Editing a helical minibinder against a PASTA domain-containing protein

The surface covered by the binder consisted of several strands and their adjoining loops, with aromatic and methionine side chains lying among charged and polar ones. It belonged to a PASTA domain-containing protein from Candidatus Pelagibacter sp., and the sequence used may be just one domain. All structures and binding effects described here were computed, and would need experiments to confirm them.

Target sequence: MSVYEGMAMWASITTPNTRFEPKYTINLVVDDETASQLKSEGYNVKDMEEGPTITIKRNVSGPNEMIRKAPALMDKNKNVLDCLVGNGSKVRVQAKPWKMNKNGQAFQGLELQAVQVIDLVQYSGGDGDEFDVLDNESEVDEL

Starting binder, 63 residues: DEELRRIVFRIYRILNRIIDEMMREIRRRVRGNSRARRRAERALMDLQNIVDDIFFRMMEALD

Folding the sequences together gives this model.
């Protein structure tokens, strides 16, 4: 198990993102030191305007079509939360590393296990991509 | 079978590189327009997830 701290973007924790194969997901903006470590370990870190970002996800369907439970979502006192995690929220993410080797090719990722919200940014709408995002960055767009 | 798996790996790496390049290009070209840039970045993150899901399905089918 690994724990990463950062800023959440486009999180779907309690309900899955269903754009293709359903999955629980969070894009976590991390600091440069964490990003360098993740890259050195072979994870796919994207260079976003908000900073270096790692996607941590859990597919709803498991082996033999087993249905996986949603990742745990909790506040800083470890009380269960049932809310939307808005862009810009400060979080700690618990992830389980996985690795696969096929034909001399190595693949790895992070399975989303739990999210602890440290500072919650309220989500004004649903989880739509065009909806009202009332955080630091998206409010500037409306000018 | 083995050759097909190698081709799938090669295509996956190429798509990942293309997505990375598009992310960098968006940052260069849409600087100062955060709404348009965020929409494009989200679309590319969604595309990455689709590419990952397809890759997983193909590797599973070829296993």
């Amino acid at each position: 198990m690994s724990v990463y701290e950062g800023m959440a973007m486009w999180a779907s924790i309690t309900t899955p993102n269903t754009r293709f194969e359903p999955k629980y997901t969070i894009n976590l903006v991390v600091d440069d030191e964490t990003a360098s470590q993740l890259k050195s370990e072979g994870y796919n870190v994207k260079d976003m305007e908000e900073g270096p970002t790692i996607t941590i996800k859990r597919n709803v369907s498991g082996p033999n079509e087993m249905i996986r439970k949603a990742p745990a979502l909790m506040d800083k006192n470890k009380n269960v939360l049932d809310c939307l995690v808005g862009n810009g929220s400060k979080v700690r993410v618990q992830a389980k590393p996985w690795k696969m080797n096929k034909n001399g090719q190595a693949f790895q990722g992070l399975e989303l296990q739990a999210v602890q919200v440290i500072d919650l940014v309220q989500y004004s709408g649903g989880d739509g991509d065009e909806f009202d995002v009332l955080d630091n960055e998206s409010e500037v767009d409306e000018l | 079978d083995e050759e097909l798996r190698r081709i799938v790996f090669r295509i996956y790496r190429i798509l990942n590189r293309i997505i990375d390049e598009m992310m960098r290009e968006i940052r260069r070209r849409v600087r100062g327009n955060s709404r348009a840039r965020r929409r494009a970045e989200r679309a590319l993150m969604d595309l990455q997830n689709i590419v990952d899901d397809i890759f997983f399905r193909m590797m599973e089918a070829l296993d």

Each variant was made from the best design so far, the incumbent, and compared with it.

The first variant combined R to K at position 39 with N to D at position 49, both in the binder's second helix. Its predicted binding was about equivalent to that of the start, which could not be placed reliably on the target. Binder D49 formed a salt bridge with target K57, while K39 found no stable partner. The charge pair apparently offered too little, and neither edit was kept.

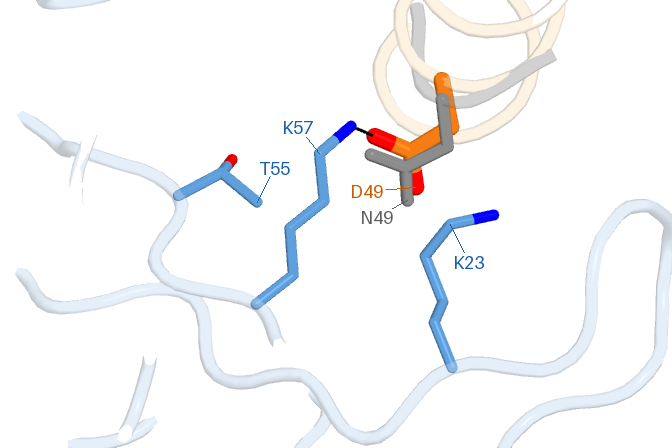
N to D at position 49, with the old side chain in gray, the new in orange, and target K23, T55 and K57 in blue. These views use one predicted model apiece and draw its polar contacts as dashes; some don't hold up in repeat predictions, and the text doesn't count them.

For the variant with E to Y at position 41, in the second helix, the interface was predicted to bind far better. Where there had been no dependable binding mode, the tyrosine now lay against target W10, M48 and E49. An aromatic ring probably suited the tryptophan and methionine, whereas glutamate would have brought negative charge to an acidic loop. This became the incumbent.

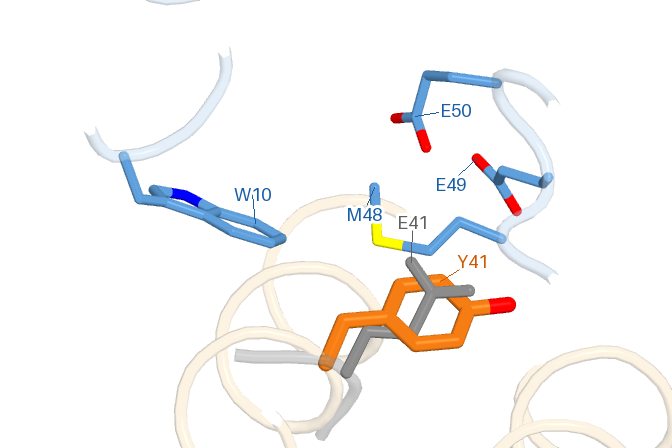
E to Y at position 41, with target W10, M48, E49 and E50.

Next to the incumbent, a variant with R to L at position 5 and M to T at position 45, one in each helix, was expected to bind far worse. It had no reliable placement and was dropped. Binder R5 had only grazed target N103, but M45 had nestled among target W10, K46, M48 and T53. Short, branched threonine probably could not fill that space, although the edits were not tested apart.

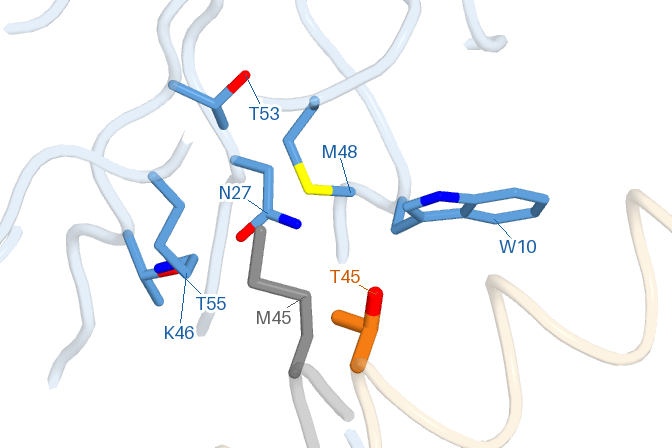
M to T at position 45, with target W10, N27, K46, M48, T53 and T55.

What E to A at position 2 and R to Q at position 5 did to modelled binding was strengthen it. Both old residues, early in the first helix, had brushed target N103. Binder Q5 still did, and A2 made a backbone hydrogen bond to it. Farther away, binder M45 gained contact with target N27, and binder R57 left target F20. The benefit could not be assigned to either edit, and both were carried forward.

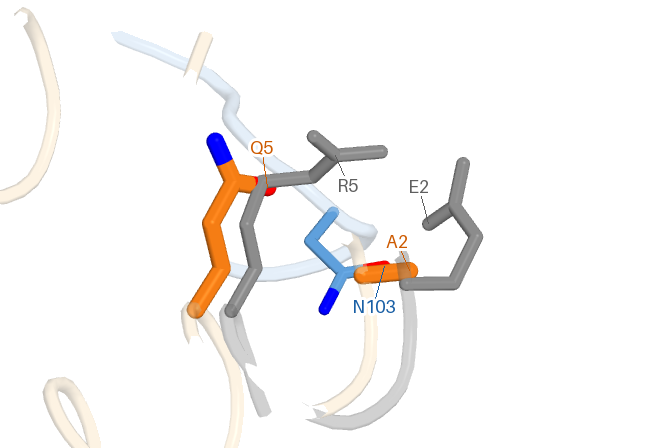
E to A at position 2 and R to Q at position 5, with target N103.

With R to A at position 37 and D to L at position 46, both in the second helix, the predicted interaction was greatly weakened. Binder R37 had paired with target E49, while D46 had a salt bridge to target R19 and a hydrogen bond to target N17. Nonpolar replacements could supply none of these, which may explain why no convincing complex emerged. The incumbent stood.

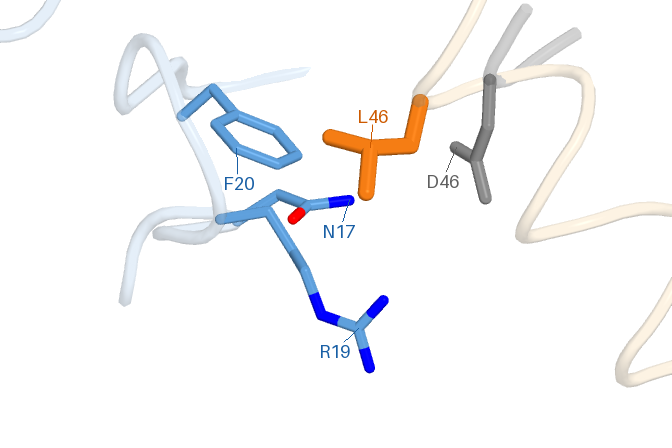
D to L at position 46, with target N17, R19 and F20.

Swapped into the incumbent's second helix, R to H at position 38 and F to Y at position 55 severely impaired computed binding. Binder R38 had formed a salt bridge with target E50, and F55 had rested on target F107. Histidine is shorter than arginine and mostly neutral, and tyrosine adds a polar hydroxyl, but without a trustworthy structure it was unclear which difference mattered. Both edits were discarded.

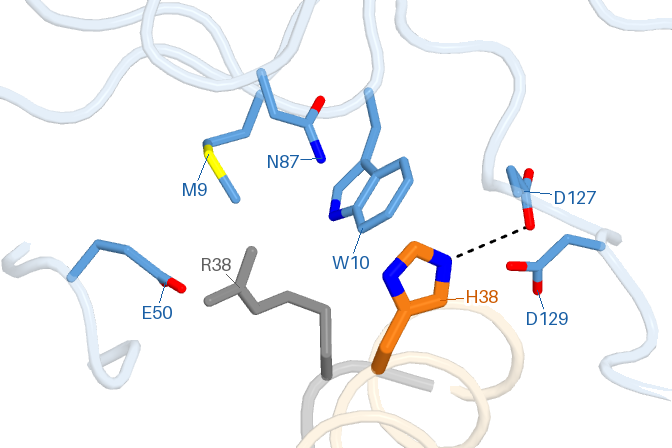
R to H at position 38, with target residues including M9, W10 and E50.

The pairing of M to T at position 23 and R to F at position 57 came out worse in predicted binding and was not kept. Binder M23 had reached from the first helix to target K46 and M48, which threonine only skimmed. Binder R57 had paired with target E21, whereas F57 made no lasting contact. Binder Y41 and M45 also slipped off target W10, and M45 off target K46, suggesting that the long side chain at position 23 had helped brace this cluster.

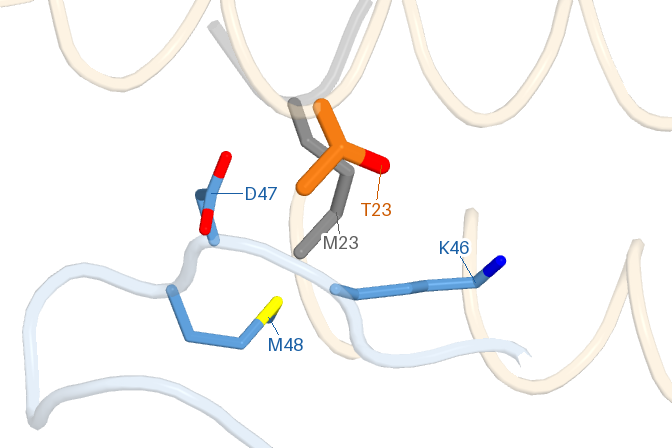
M to T at position 23, with target K46, D47 and M48.

For the variant with N to D at position 49 and R to E at position 57, the modelled interface bound far worse. Binder N49 had leaned on target K23 and hydrogen-bonded to target K57; aspartate made a salt bridge to the latter instead. Binder position 57 lost its hold on target E21, while binder Y41 and M45 lost target M48 and T53, respectively. Since D49 had been tolerated in the starting background, repulsion between the new glutamate and target E21 was a plausible cause. The incumbent remained.

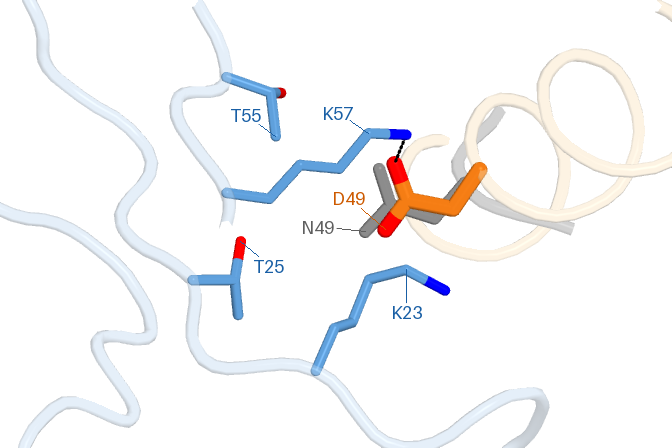
N to D at position 49, with target K23, T25, T55 and K57.

Compared with the incumbent, a variant carrying N to W at position 16 and D to Q at position 46 was predicted to bind far worse. It lacked a credible binding mode and was set aside. Binder N16, in the first helix, had lightly touched target N44 and K46, where tryptophan may have been too bulky. Glutamine, meanwhile, lacked the charge that binder D46 had offered target R19. Both variants that had removed this aspartate fared badly, though each carried another edit.

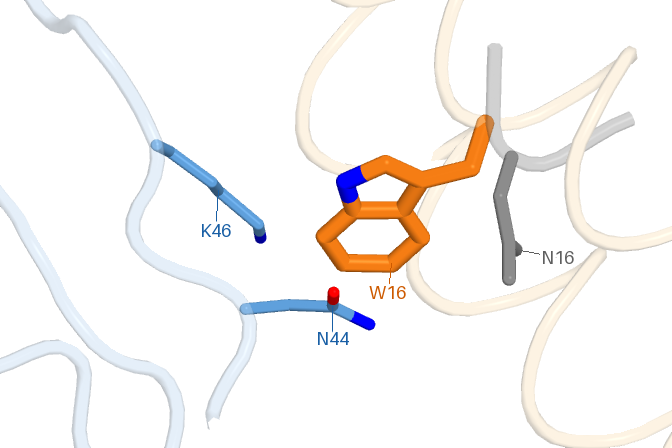
N to W at position 16, with target N44 and K46.

The effect of F to L at position 55 and R to F at position 57 was to strengthen predicted binding, and both were adopted. Leucine kept the contact with target F107, and phenylalanine lay against target E21 without arginine's salt bridge, which was evidently dispensable. Binder D52 gained contact with target F107 and binder D53 a hydrogen bond to target N59, while binder M45 and I54 lost target T53 and F20. The end of the second helix may have settled more favorably.

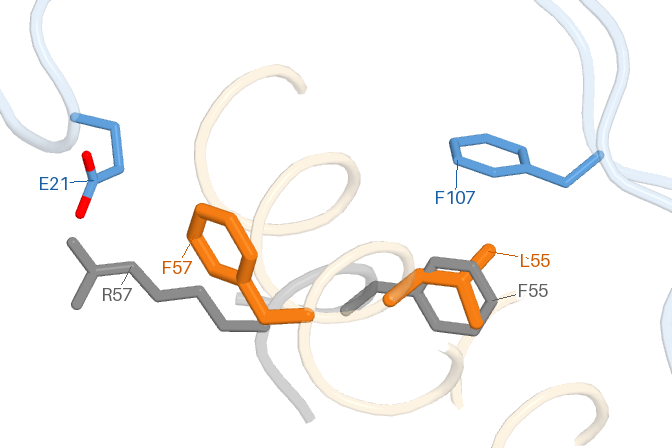
R to F at position 57 and F to L at position 55, with target E21 and F107.

In the variant with R to E at position 42 and D to E at position 53, both in the second helix, the computed interaction was much weakened. No dependable placement survived, and the edits were rejected. Binder R42 had rested on target W10, despite the like charge of target R19 nearby. Binder D53 had contacted target F20 and E21, paired with target K23 and hydrogen-bonded to target N59. An extra methylene could have upset that close fit, though position 42 may have contributed as much.

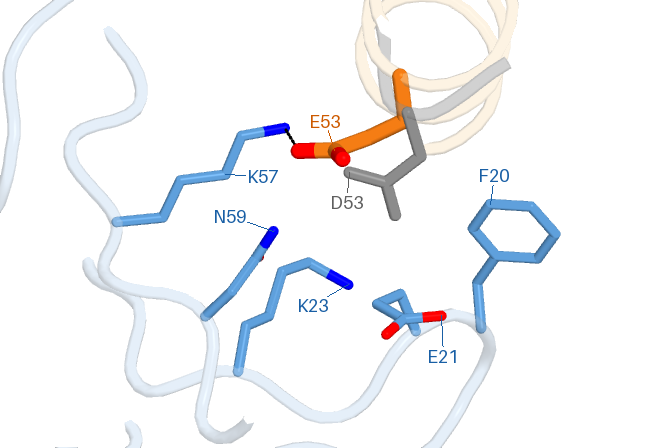
D to E at position 53, with target F20, E21, K23, K57 and N59.

Introduced together, R to Y at position 42 and Q to S at position 48 sharply impaired modelled binding and were not retained. Tyrosine kept target W10 and added target M48 and a hydrogen bond to target E50. Serine, however, scarcely reached target K46, which glutamine had both packed against and hydrogen-bonded. Binder N49 shifted from target K23 toward target T55, and binder M45 lost target N27. The shortened side chain and these rearrangements may have outweighed the tyrosine's new contacts.

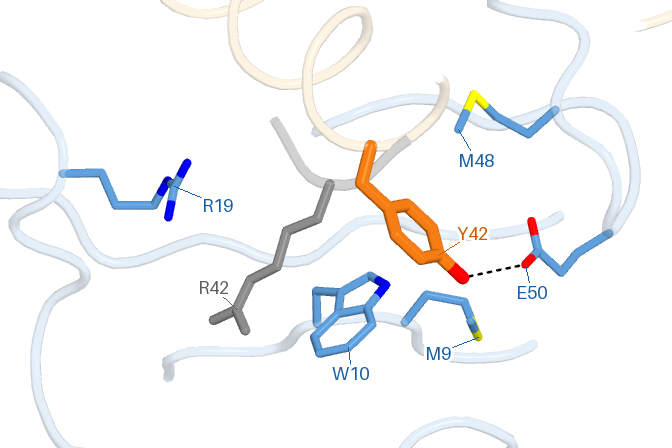
R to Y at position 42, with target M9, W10, R19, M48 and E50.

The single edit F to P at position 56 was far worse than the incumbent in predicted binding. Binder F56 had lain against target M100, and the proline variant could not be positioned with any certainty. Proline removed both the aromatic ring and a backbone hydrogen-bond donor, so it probably distorted the second helix as well as costing a contact. The phenylalanine stayed.

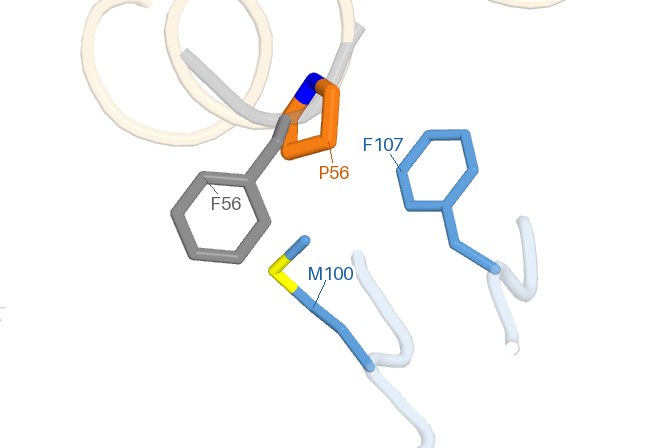
F to P at position 56, with target M100 and F107.

With M to F at position 45 and I to K at position 50, the interface was expected to bind far worse. Locally, little explained this: phenylalanine kept methionine's partners and added target T53, and lysine touched target F20 as isoleucine had. Binder R27 gained target E49, but binder D52, D53 and F57 lost their respective links to target F107, N59 and E21. A rigid ring, or a charge beside target F20, might have displaced the helix end. Neither edit was kept.

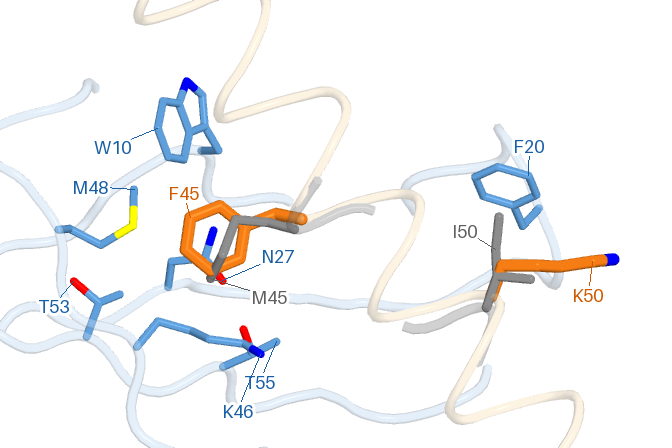
M to F at position 45 and I to K at position 50, with target residues including W10, F20, M48 and T53.

Next to the incumbent, the variant with A to L at position 2 bound about equally well in the prediction. Leucine preserved the backbone hydrogen bond to target N103 and added packing against it. Extra hydrocarbon beside a polar loop residue seemed to be worth little, and alanine remained.

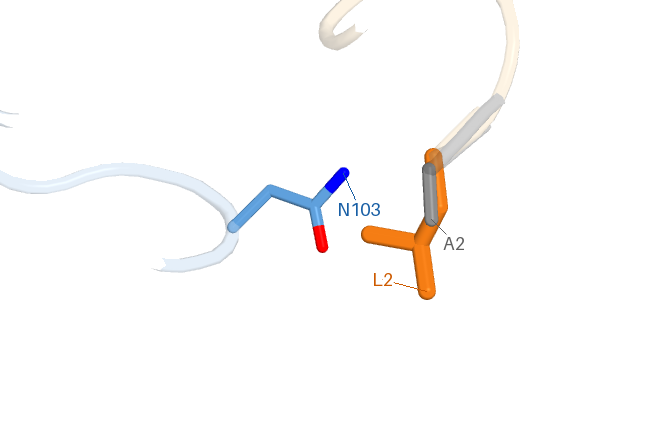
A to L at position 2, with target N103.

What R to K at position 39 did on its own was leave computed binding essentially unchanged. Arginine had only brushed E142 and L143 at the end of the target chain, and lysine had no persistent partner. That fitted a conservative swap at a peripheral position, and the incumbent stood.

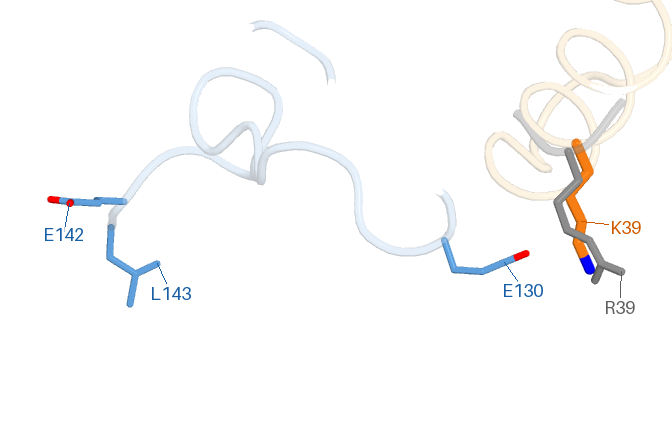
R to K at position 39, with target E130, E142 and L143.

In the variant with L to V at position 55 and F to Y at position 56, the predicted interaction was preserved. Valine still met target F107, and tyrosine kept target M100 while also contacting target W98 and F107. Binder Q5 gained target K102, and binder D52 lost target F107. This hydrophobic patch apparently allowed some variation in shape, but the edits were not carried forward.

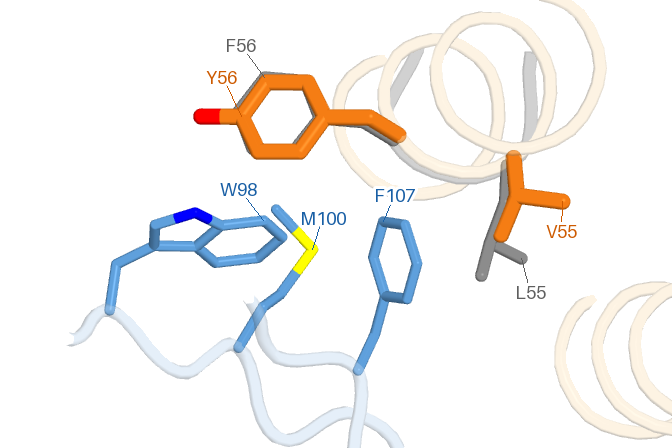
F to Y at position 56 and L to V at position 55, with target W98, M100 and F107.

Swapped into the incumbent, R to G at position 27 and R to L at position 38 boosted predicted binding, and both were kept. Position 27, in the first helix, made only glancing contact before and after. Leucine packed against target W10, which binder R38 had by then merely grazed. Binder R37 switched its salt bridge from target E49 to E50, and binder Y41 traded packing on target E49 for a hydrogen bond to its backbone. Binder M45 regained target T53, while binder D52 left target F107. Better nonpolar cover for the tryptophan was a reasonable explanation, though neither edit was isolated.

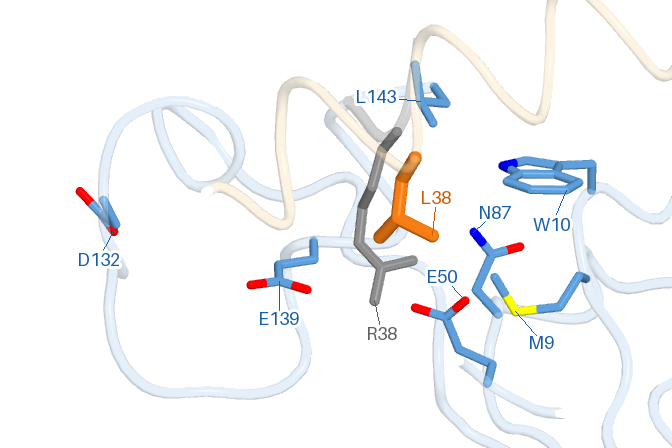
R to L at position 38, with target residues including M9, W10 and E50.

Combining F to P at position 56 with E to D at position 60 gave far worse modelled binding, and the incumbent was retained. Binder F56 had been lying across target W98, M100 and F107, whereas E60 had no regular partner. The variant had no reliable placement, as with proline alone, so the proline was probably sufficient to explain the loss.

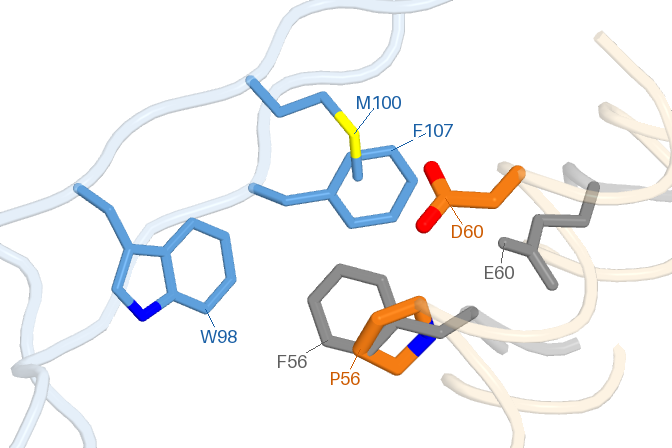
F to P at position 56 and E to D at position 60, with target W98, M100 and F107.

The best design overall carried A2, Q5, G27, L38, Y41, L55 and F57 in place of the starting residues. It was predicted to bind far better than the start, with a confidently modelled interface.

Final binder: DAELQRIVFRIYRILNRIIDEMMREIGRRVRGNSRARLRAYRALMDLQNIVDDILFFMMEALD

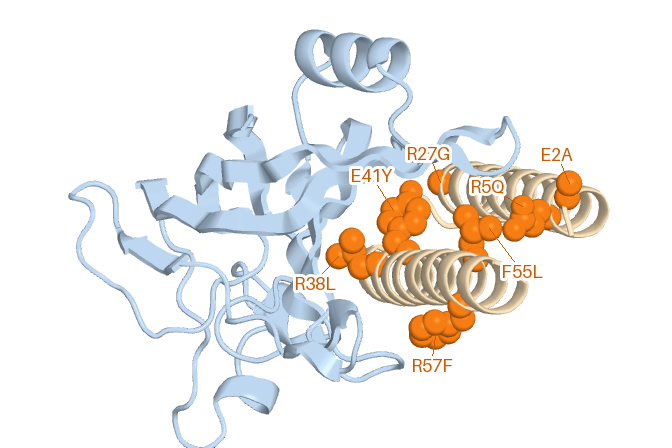
The final complex, with the target in pale blue, the binder in pale orange and side chains that differ from the start as orange spheres.

The predictions favored a second helix spanning two hydrophobic patches. Around target W10 and M48, they favored tyrosine at binder position 41, the only improvement traced to a single edit, together with flexible methionines at 23 and 45 and leucine at 38. Around target W98, M100 and F107, they favored an aliphatic residue at binder position 55 and an aromatic one at 56.

Between those patches, the preferred design matched the target's polar groups, with binder D46, D52 and D53 paired to target R19, K57 and K23, and the amides of binder Q48 and N49 hydrogen-bonded to target K46 and K57. The predictions argued most directly against glutamate at binder position 41 and proline at 56. With less certainty, because the edits came in pairs, they also argued against replacing binder M45, removing the charge at 46, shortening 23 or 48, lengthening 53, and placing lysine at 50 or glutamate at 57.